Designing an antibody Fv against ThiS

How does an antibody grip a surface where charged groups, greasy side chains and exposed backbone lie side by side? This site on the sulfur carrier protein ThiS from Paraglaciecola poses that problem: covering the hydrophobic parts also strips water from polar neighbours, which then need new partners.

Target sequence: MLMLDIYINQQKLAVKNGSNLQHAVEQYLSEYESIELANVALVVNQNIIPRSYWQSRLCRNQERFEIFSAVAGG

Starting design: VH: EVKLEESGGGLVQAGGSMKLSCVASGFNFELVEFNWVRQSPEKGLEWVAEIERKSYNYATHYAESVKGRFSISRDDSRSTVYLQMNNLRAEDTGIYYCTRAGLLPIIPFEYWGQGTSVTVSS VL: DIVLTQSPASLAVSPGQRATISCRPSESLYDGGYNYLNWFQQKPGQPPKLLIYAASNRASGVPARFTGSGSGTDFSLNIHPMEEDDIAMYFCQQNKDTSRTFGGGTKLEIK

Predicted complex (target, then binder):
Amino acid sequence: MLMLDIYINQQKLAVKNGSNLQHAVEQYLSEYESIELANVALVVNQNIIPRSYWQSRLCRNQERFEIFSAVAGG
Amino acid sequence: EVKLEESGGGLVQAGGSMKLSCVASGFNFELVEFNWVRQSPEKGLEWVAEIERKSYNYATHYAESVKGRFSISRDDSRSTVYLQMNNLRAEDTGIYYCTRAGLLPIIPFEYWGQGTSVTVSS
Amino acid sequence: DIVLTQSPASLAVSPGQRATISCRPSESLYDGGYNYLNWFQQKPGQPPKLLIYAASNRASGVPARFTGSGSGTDFSLNIHPMEEDDIAMYFCQQNKDTSRTFGGGTKLEIK
């Protein structure tokens, strides 16, 4: 498979096979100029995924994530 | 609005060198991949080179026809992509477009600049 | 390299009629539920513009009269109804392998 399908905030997003969570978040945000990467939280199965894991944890096919601006919402 | 503006083209003798620039705005420059694509009447549209973003370690990829002669680079602080072209040949003549990748990996060339003309005289 | 053979090289279509452009890759562009085939439009003096991605998905702002279809080794771009604004060169492009090749193009004219 050249691409995997993931879901961010219920929106389907195709990512390259072998992408890590950092790659997926960046791709999702690439069209949201006003939202900075530093200001978002990533949630999987109701658990916040620490930013230190984003570059080592690979995306899985059909995986579902939530992204929100926890700092801005705060 | 996404904007890509190429510069640096012109006339050059075979065996010579030239450096193209592409200044970009209207998006998160550091979060996307860039490509150069060229066009000539004889060969049509040809992909030339790609540079990936920082999280992919700025990896570069080249068409076989330019490997070893061309070098793509980027400066995220200046929102600029470069193409260094060395040992130029007549077949390198064409219009060189800077392109930005799309949201999806299946779309490498979503936004295009107006192009800059390169003429290699023999 | 994956070679993309476009046909016809040139096509003249009356306004209101259907234009059909074919793209045939030298190997299948299908993988994992996706066809890695894009279509571009290029008007004189302008850069190419993305029309269709992944064989059948219209890019933002592209009119519904443009439809992409096909799979594997046989793809088509349909324009119906044909309008004068559609006079252009049309290119298919593959992104399945690292060669990222384009078709030779099809010139579309008003008959």

Every structure and outcome here is computed rather than measured. Numbering is sequential along each chain; binder residues carry VH or VL, and unprefixed residues belong to the target. Each round starts from the best design so far, and its mutations are kept only where stated.

VH Leu103 lies against Leu13 and Gln27, VL Asp31 touches Met1 and hydrogen-bonds to the Leu2 backbone, and VL Ser99 has no steady partner. Would VH Leu103 to Tyr, VL Asp31 to Tyr and VL Ser99 to Pro make a stronger or weaker binder?

Prediction: weaker. VH Tyr103 gains a hydrogen bond to Gln11, but VL Tyr31 loses the one to Leu2, which may matter more.

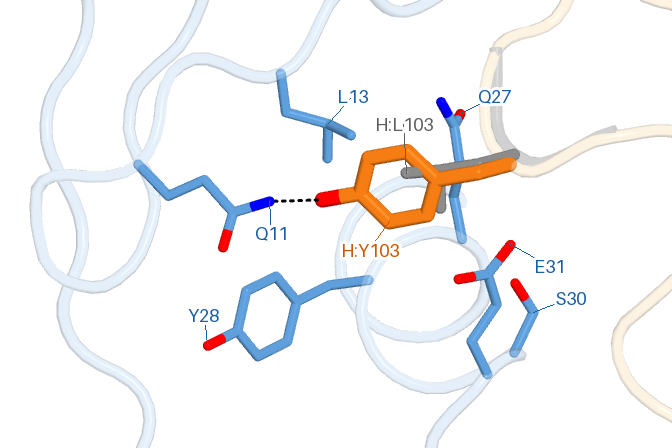
VH Leu103 to Tyr near Gln11, Leu13 and Gln27, with the old side chain gray, the new orange and target residues blue. The close-ups each come from a single predicted structure, whose polar contacts are dashed; a bond that most other predictions lack is treated as absent in the text.

VH Glu52 and VH Arg53 form salt bridges with Lys16 and Glu26 respectively, while VL Gly32 grazes Met1. Is combining VH Glu52 to Asp, VH Arg53 to Tyr and VL Gly32 to Asn affinity-enhancing, affinity-reducing or neutral?

Prediction: strongly affinity-reducing. No reliable complex emerges, plausibly because a shorter acid and a missing positive charge disrupt both bridges.

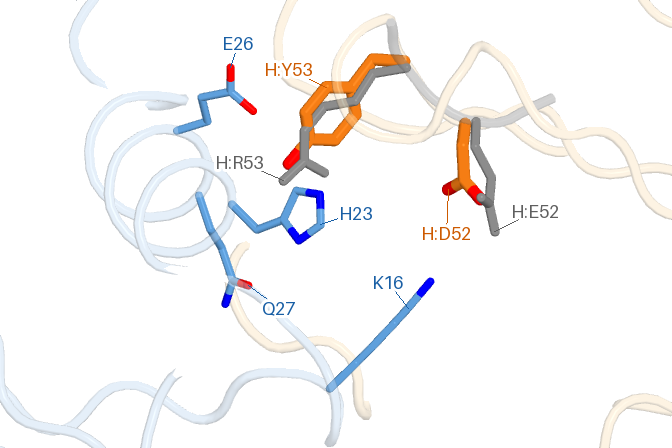
VH Arg53 to Tyr and VH Glu52 to Asp near Lys16 and Glu26.

VH Leu31 rests on Glu26, Leu29 and Ser30; VL Tyr34 touches Met3 and hydrogen-bonds to Asp5. How does binding shift with VH Leu31 to Phe and VL Tyr34 to Lys?

Prediction: upward, and both are kept. VH Phe31 additionally reaches Leu37, and VL Lys34 forms a salt bridge with Asp5. Fuller hydrophobic contact, charge pairing or both could be responsible.

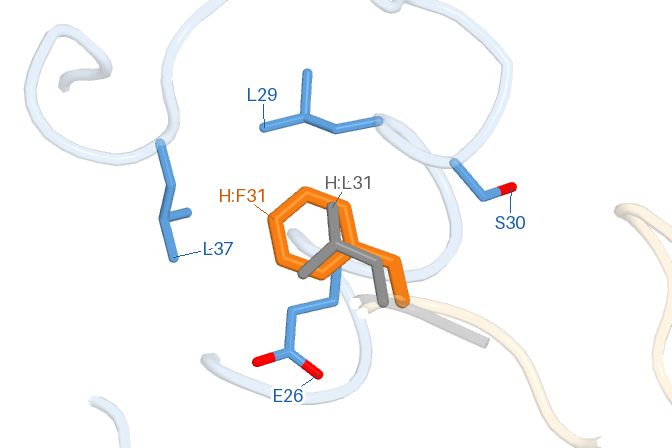
VH Leu31 to Phe among Glu26, Leu29, Ser30 and Leu37.

VL Gly32 skims Met1, while VL Tyr36 covers Leu2 and Met3 and hydrogen-bonds to the latter's backbone. Would VL Gly32 to Met and VL Tyr36 to Glu strengthen or weaken binding?

Prediction: weaken. VL Met32 reaches Leu2, but VL Glu36 holds nothing steadily. A carboxylate probably suits this greasy patch poorly.

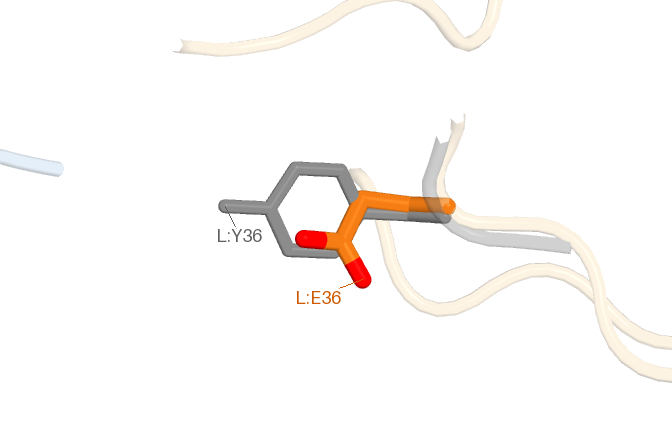
VL Tyr36 to Glu, old binder overlaid on the new pose, with no target residue near enough to draw.

The backbones of VH Phe27 and VH Leu103 hydrogen-bond to Glu33 and Gln27 respectively, and VL Tyr36 covers Leu2 and Met3. How would you classify VH Phe27 to Trp, VH Leu103 to Glu and VL Tyr36 to Glu?

Prediction: strongly affinity-reducing. The binder finds no dependable placement, perhaps because the acid-rich site repels added acids.

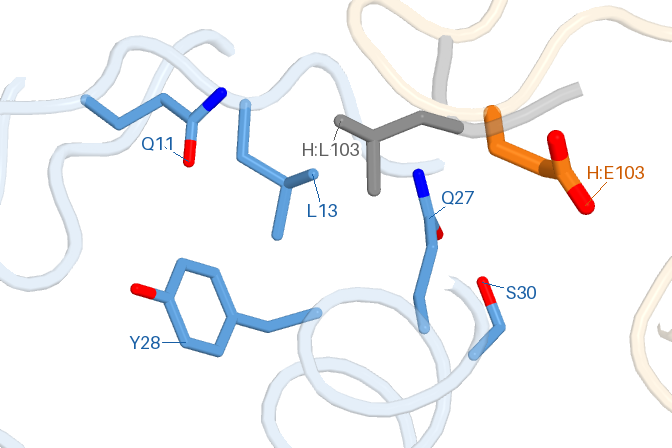
VH Leu103 to Glu near Leu13, Gln27 and Tyr28.

VH Tyr56 contacts Lys16, Ser19 and His23, and VL Lys34 pairs with Asp5. Which way does binding move with VH Tyr56 to His and VL Lys34 to Ala?

Prediction: sharply downward. The geometry is uncertain, but alanine cannot keep the salt bridge, a likely cost.

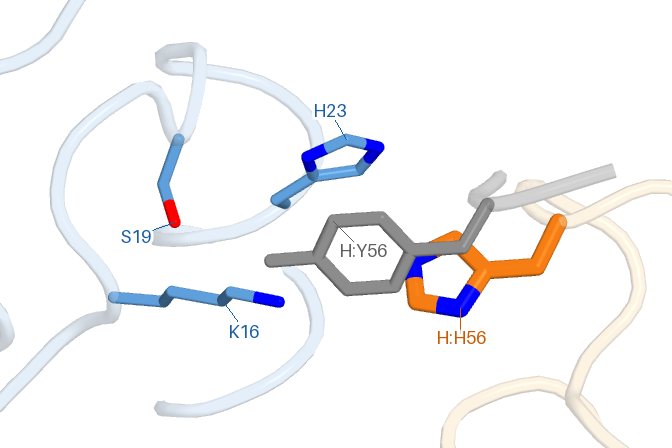
VH Tyr56 to His beside Lys16, Ser19 and His23.

VH Ser55 hydrogen-bonds to His23 and Glu26, while VL Tyr36 holds Leu2 and Met3. Is the binder stronger or weaker with VH Ser55 to Tyr and VL Tyr36 to Leu?

Prediction: far weaker. No trustworthy arrangement appears. Leucine cannot supply tyrosine's hydrogen bond to Met3, though either mutation could be responsible.

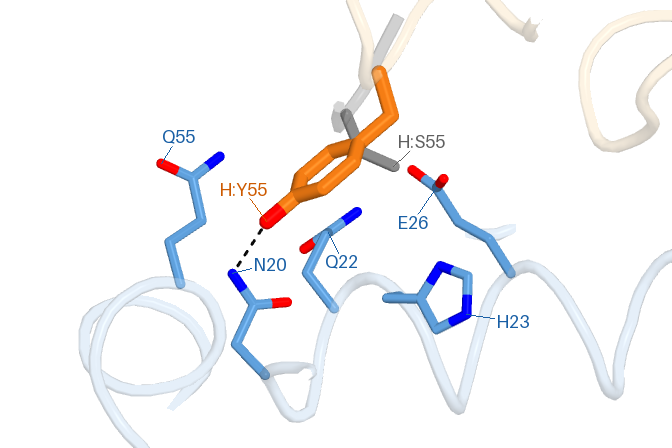
VH Ser55 to Tyr near Asn20, His23 and Glu26.

VH Leu104 touches Leu13, and VL Tyr36 still holds Leu2 and Met3. Do VH Leu104 to Val and VL Tyr36 to Lys enhance or reduce affinity?

Prediction: they reduce it greatly. VH Val104 contacts Gln11, Leu13 and Tyr28, but VL Lys36 merely brushes Met1, and VL Asp31 loses its bond to Leu2. A loosened hold on the target's N-terminus probably dominates.

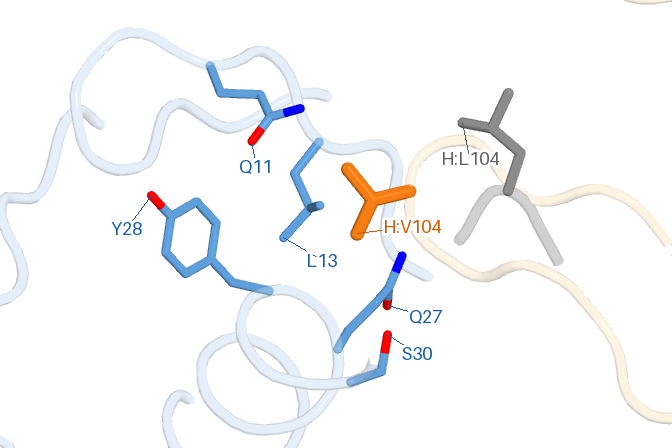
VH Leu104 to Val near Gln11, Leu13 and Tyr28, old binder overlaid on the new pose.

VH Gly26 grazes Glu33, the VH Phe27 backbone bonds to it, and VH Tyr111 skims Glu31. How does binding respond to VH Gly26 to Asp, VH Phe27 to Val and VH Tyr111 to His?

Prediction: it falls steeply, with no credible pose. Replacing flexible glycine with an acid beside Glu33 may bring strain and repulsion.

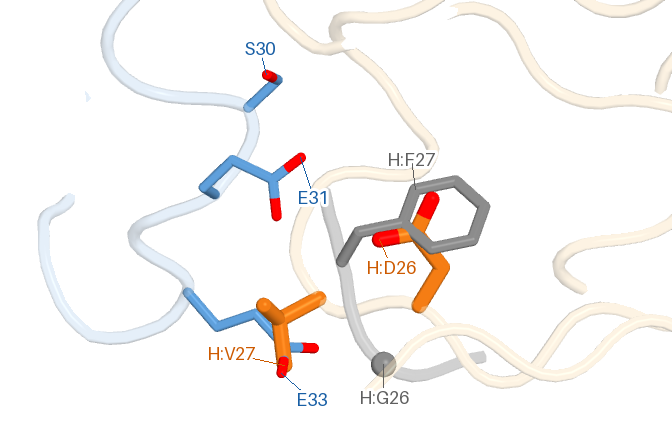
VH Phe27 to Val and VH Gly26 to Asp near Glu31 and Glu33, overlaid on the earlier pose.

VH Phe31 nestles against Glu26, Leu29, Ser30 and Leu37; VL Asp31 and VL Tyr36 hold the target's N-terminus. Would VH Phe31 to Lys, VL Asp31 to Phe and VL Tyr36 to Val give stronger or weaker binding?

Prediction: much weaker. The binder shifts, VH Lys31 disengages, VL Phe31 settles around Leu4 and Ala14, and VL Val36 retains only Met3. Two anchors appear disturbed at once.

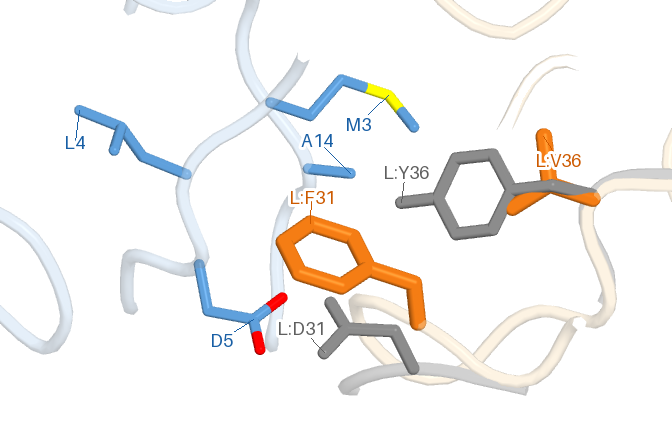
VL Asp31 to Phe and VL Tyr36 to Val near Met3, Leu4 and Ala14, old binder overlaid on the new pose.

VH Arg100 pairs with Glu31, and VH Pro105 leans on Ala14 and Gln27. Are VH Arg100 to Lys and VH Pro105 to Ala together affinity-enhancing, affinity-reducing or neutral?

Prediction: affinity-enhancing, and both carry forward. The salt bridge persists, while VH Ala105 only brushes the target. These contacts do not explain the gain.

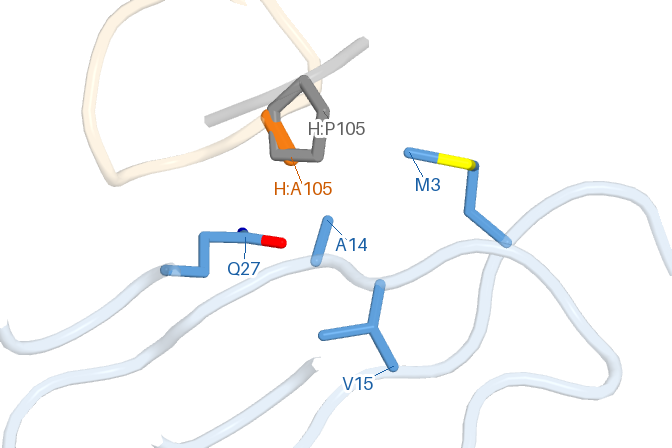
VH Pro105 to Ala near Met3, Ala14 and Gln27.

VH Phe27 skims Ser30, Glu31 and Glu33, VH Tyr111 rests on Glu31, and VL Asp31 bonds to Leu2. How does binding shift with VH Phe27 to Leu, VH Tyr111 to Glu and VL Asp31 to Glu?

Prediction: downward. VH Leu27 stays peripheral, VH Glu111 loses contact, and VL Glu31 drops the hydrogen bond, suggesting that side-chain length matters there.

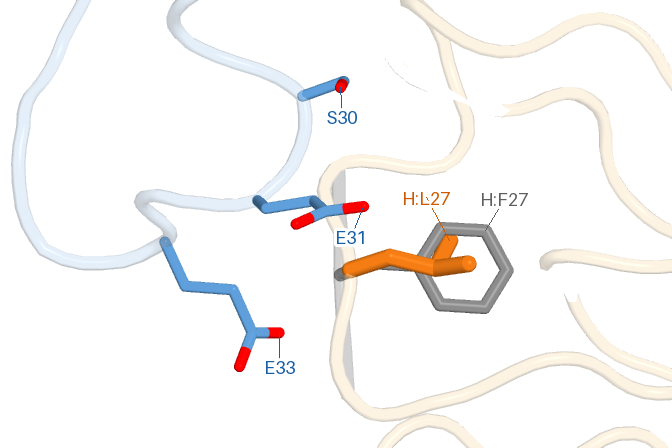
VH Phe27 to Leu beside Ser30, Glu31 and Glu33.

VH Ser55 bonds to His23 and Glu26, VH Tyr56 contacts Lys16, Ser19 and His23, and VH Leu104 hovers around Leu13. Would VH Ser55 to Tyr, VH Tyr56 to Asp and VH Leu104 to Thr make a stronger or weaker binder?

Prediction: stronger, and all are kept. VH Tyr55 spreads over Gln22, His23, Glu26 and Gln55 and hydrogen-bonds to Asn20. VH Asp56 bonds to His23, and VH Thr104 to the Ala14 backbone. Together these apparently outweigh losing the bridge from VH Glu52 to Lys16.

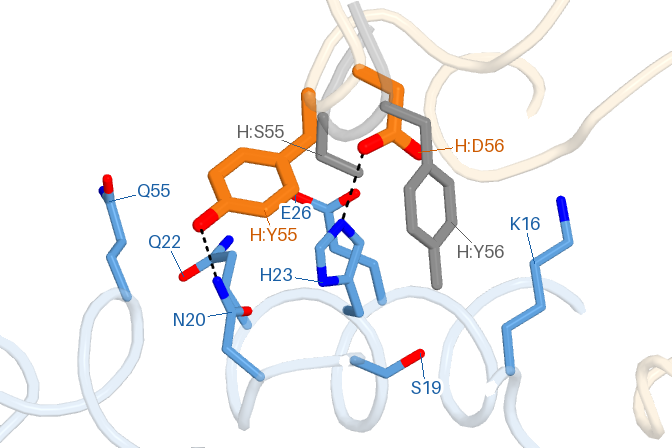
VH Ser55 to Tyr and VH Tyr56 to Asp around Asn20, His23 and Glu26.

VH Asn28 hydrogen-bonds to the Leu29 and Tyr32 backbones, VH Phe31 covers the patch around Leu29 and Leu37, and VL Lys96 grazes Leu2. How would you classify VH Asn28 to Val, VH Phe31 to Arg and VL Lys96 to Trp?

Prediction: strongly affinity-reducing. Valine cannot make those side-chain bonds, arginine retains only Ser30, and tryptophan just skims Met1. VH Arg53 also loses its salt bridge, probably compounding the damage.

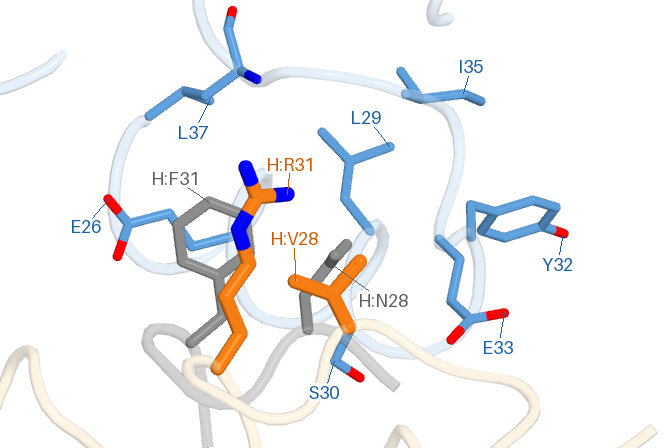
VH Asn28 to Val and VH Phe31 to Arg near Leu29, Tyr32 and Leu37.

VH Phe27 bonds through its backbone to Glu33, and VH Ile106 touches Met3. Where does binding go with VH Phe27 to Gly and VH Ile106 to Val?

Prediction: downward. Both contacts survive, yet VH Thr104 and VH Ala105 lose their hydrogen bonds to Ala14. The larger side chains may support the loops' shapes.

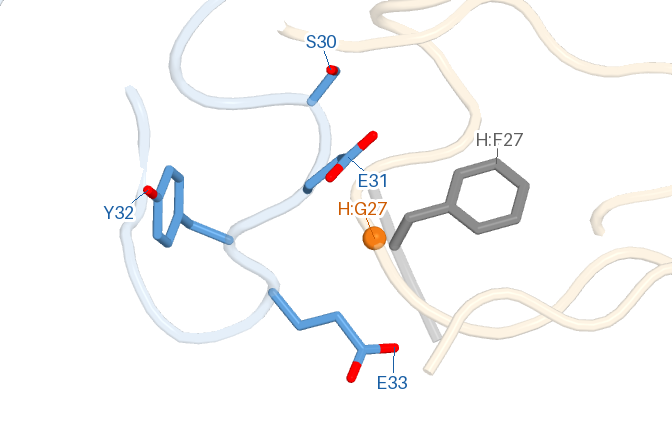
VH Phe27 to Gly near Ser30, Glu31 and Glu33.

VH Phe31 sits by Leu29 and Leu37, and VH Tyr55 spans the surface around Asn20 and His23. Would VH Phe31 to Tyr and VH Tyr55 to Ser strengthen or weaken binding?

Prediction: weaken. VH Tyr31 keeps the same partners, whereas VH Ser55 offers only a bond to Glu26, so the lost ring is the likelier cause.

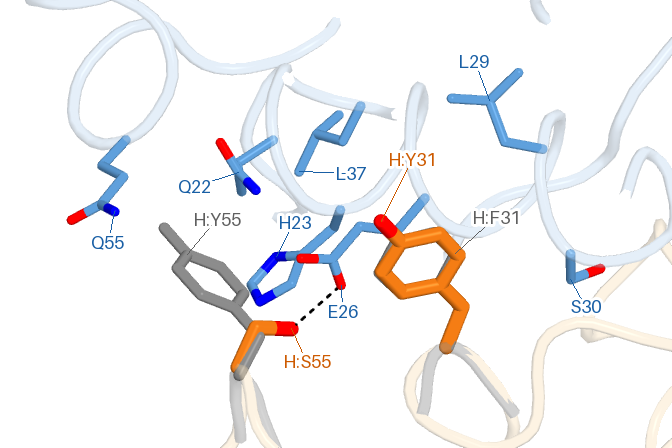
VH Phe31 to Tyr and VH Tyr55 to Ser near His23, Glu26 and Leu37.

VH Asn28 bonds to the Leu29 and Tyr32 backbones, VH Ala105 contacts Met3 and Ala14, and VL Lys96 brushes Leu2. Do VH Asn28 to Glu, VH Ala105 to Ser and VL Lys96 to Ser enhance or reduce affinity?

Prediction: they reduce it greatly. Both serines preserve the earlier contacts. VH Glu28 forfeits the amide's hydrogen bonds and puts negative charge beside Glu33, probably the main penalty.

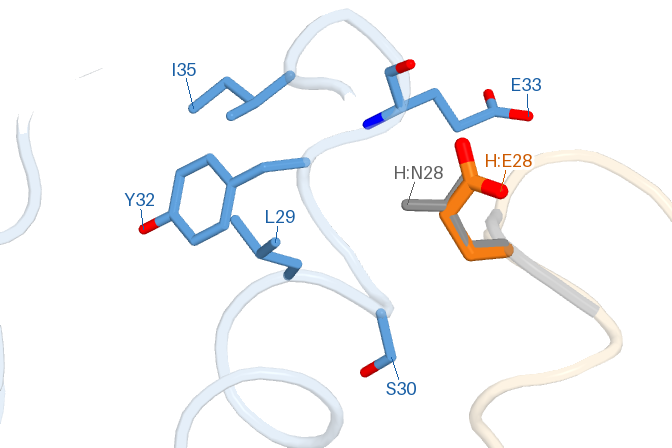
VH Asn28 to Glu near Leu29, Tyr32 and Glu33.

The best design overall carries VH Phe31, VH Tyr55, VH Asp56, VH Lys100, VH Thr104, VH Ala105 and VL Lys34. It is predicted to bind far better than the start, with a confidently modelled interface.

Final design: VH: EVKLEESGGGLVQAGGSMKLSCVASGFNFEFVEFNWVRQSPEKGLEWVAEIERKYDNYATHYAESVKGRFSISRDDSRSTVYLQMNNLRAEDTGIYYCTKAGLTAIIPFEYWGQGTSVTVSS VL: DIVLTQSPASLAVSPGQRATISCRPSESLYDGGKNYLNWFQQKPGQPPKLLIYAASNRASGVPARFTGSGSGTDFSLNIHPMEEDDIAMYFCQQNKDTSRTFGGGTKLEIK

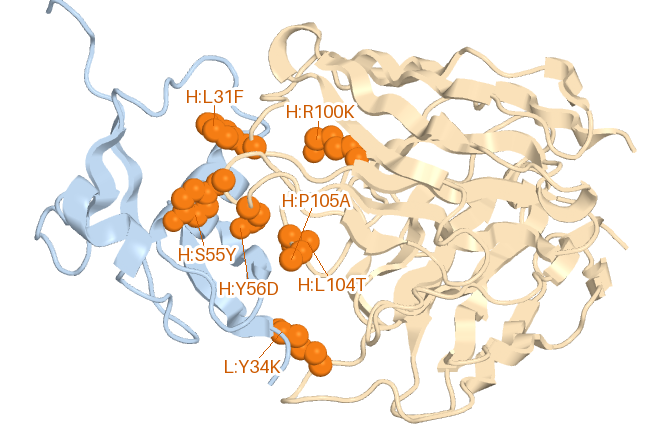
The final complex, target pale blue and binder pale orange, with mutated side chains as orange spheres.

So what does this target want? Mutations came in groups, so individual preferences remain inferences. Along the helix and following loop, the predictions favor aromatic rings at VH 31 and VH 55, a hydrogen-bonding amide at VH 28, and positive charges at VH 53 and VH 100 facing Glu26 and Glu31. Beside Ala14, they favor compact residues that bond to its backbone, as VH Thr104 and VH Ala105 do. Near the N-terminus, they favor VL Tyr36 over Leu2 and Met3, a short acid at VL 31, and VL Lys34 opposite Asp5.

The predictions disfavor charges on the hydrophobic patches, new acids near Glu31 and Glu33, and trimming side chains that may brace the loops. Above all, they favor keeping VL Tyr36, since every variant that replaces it fares worse.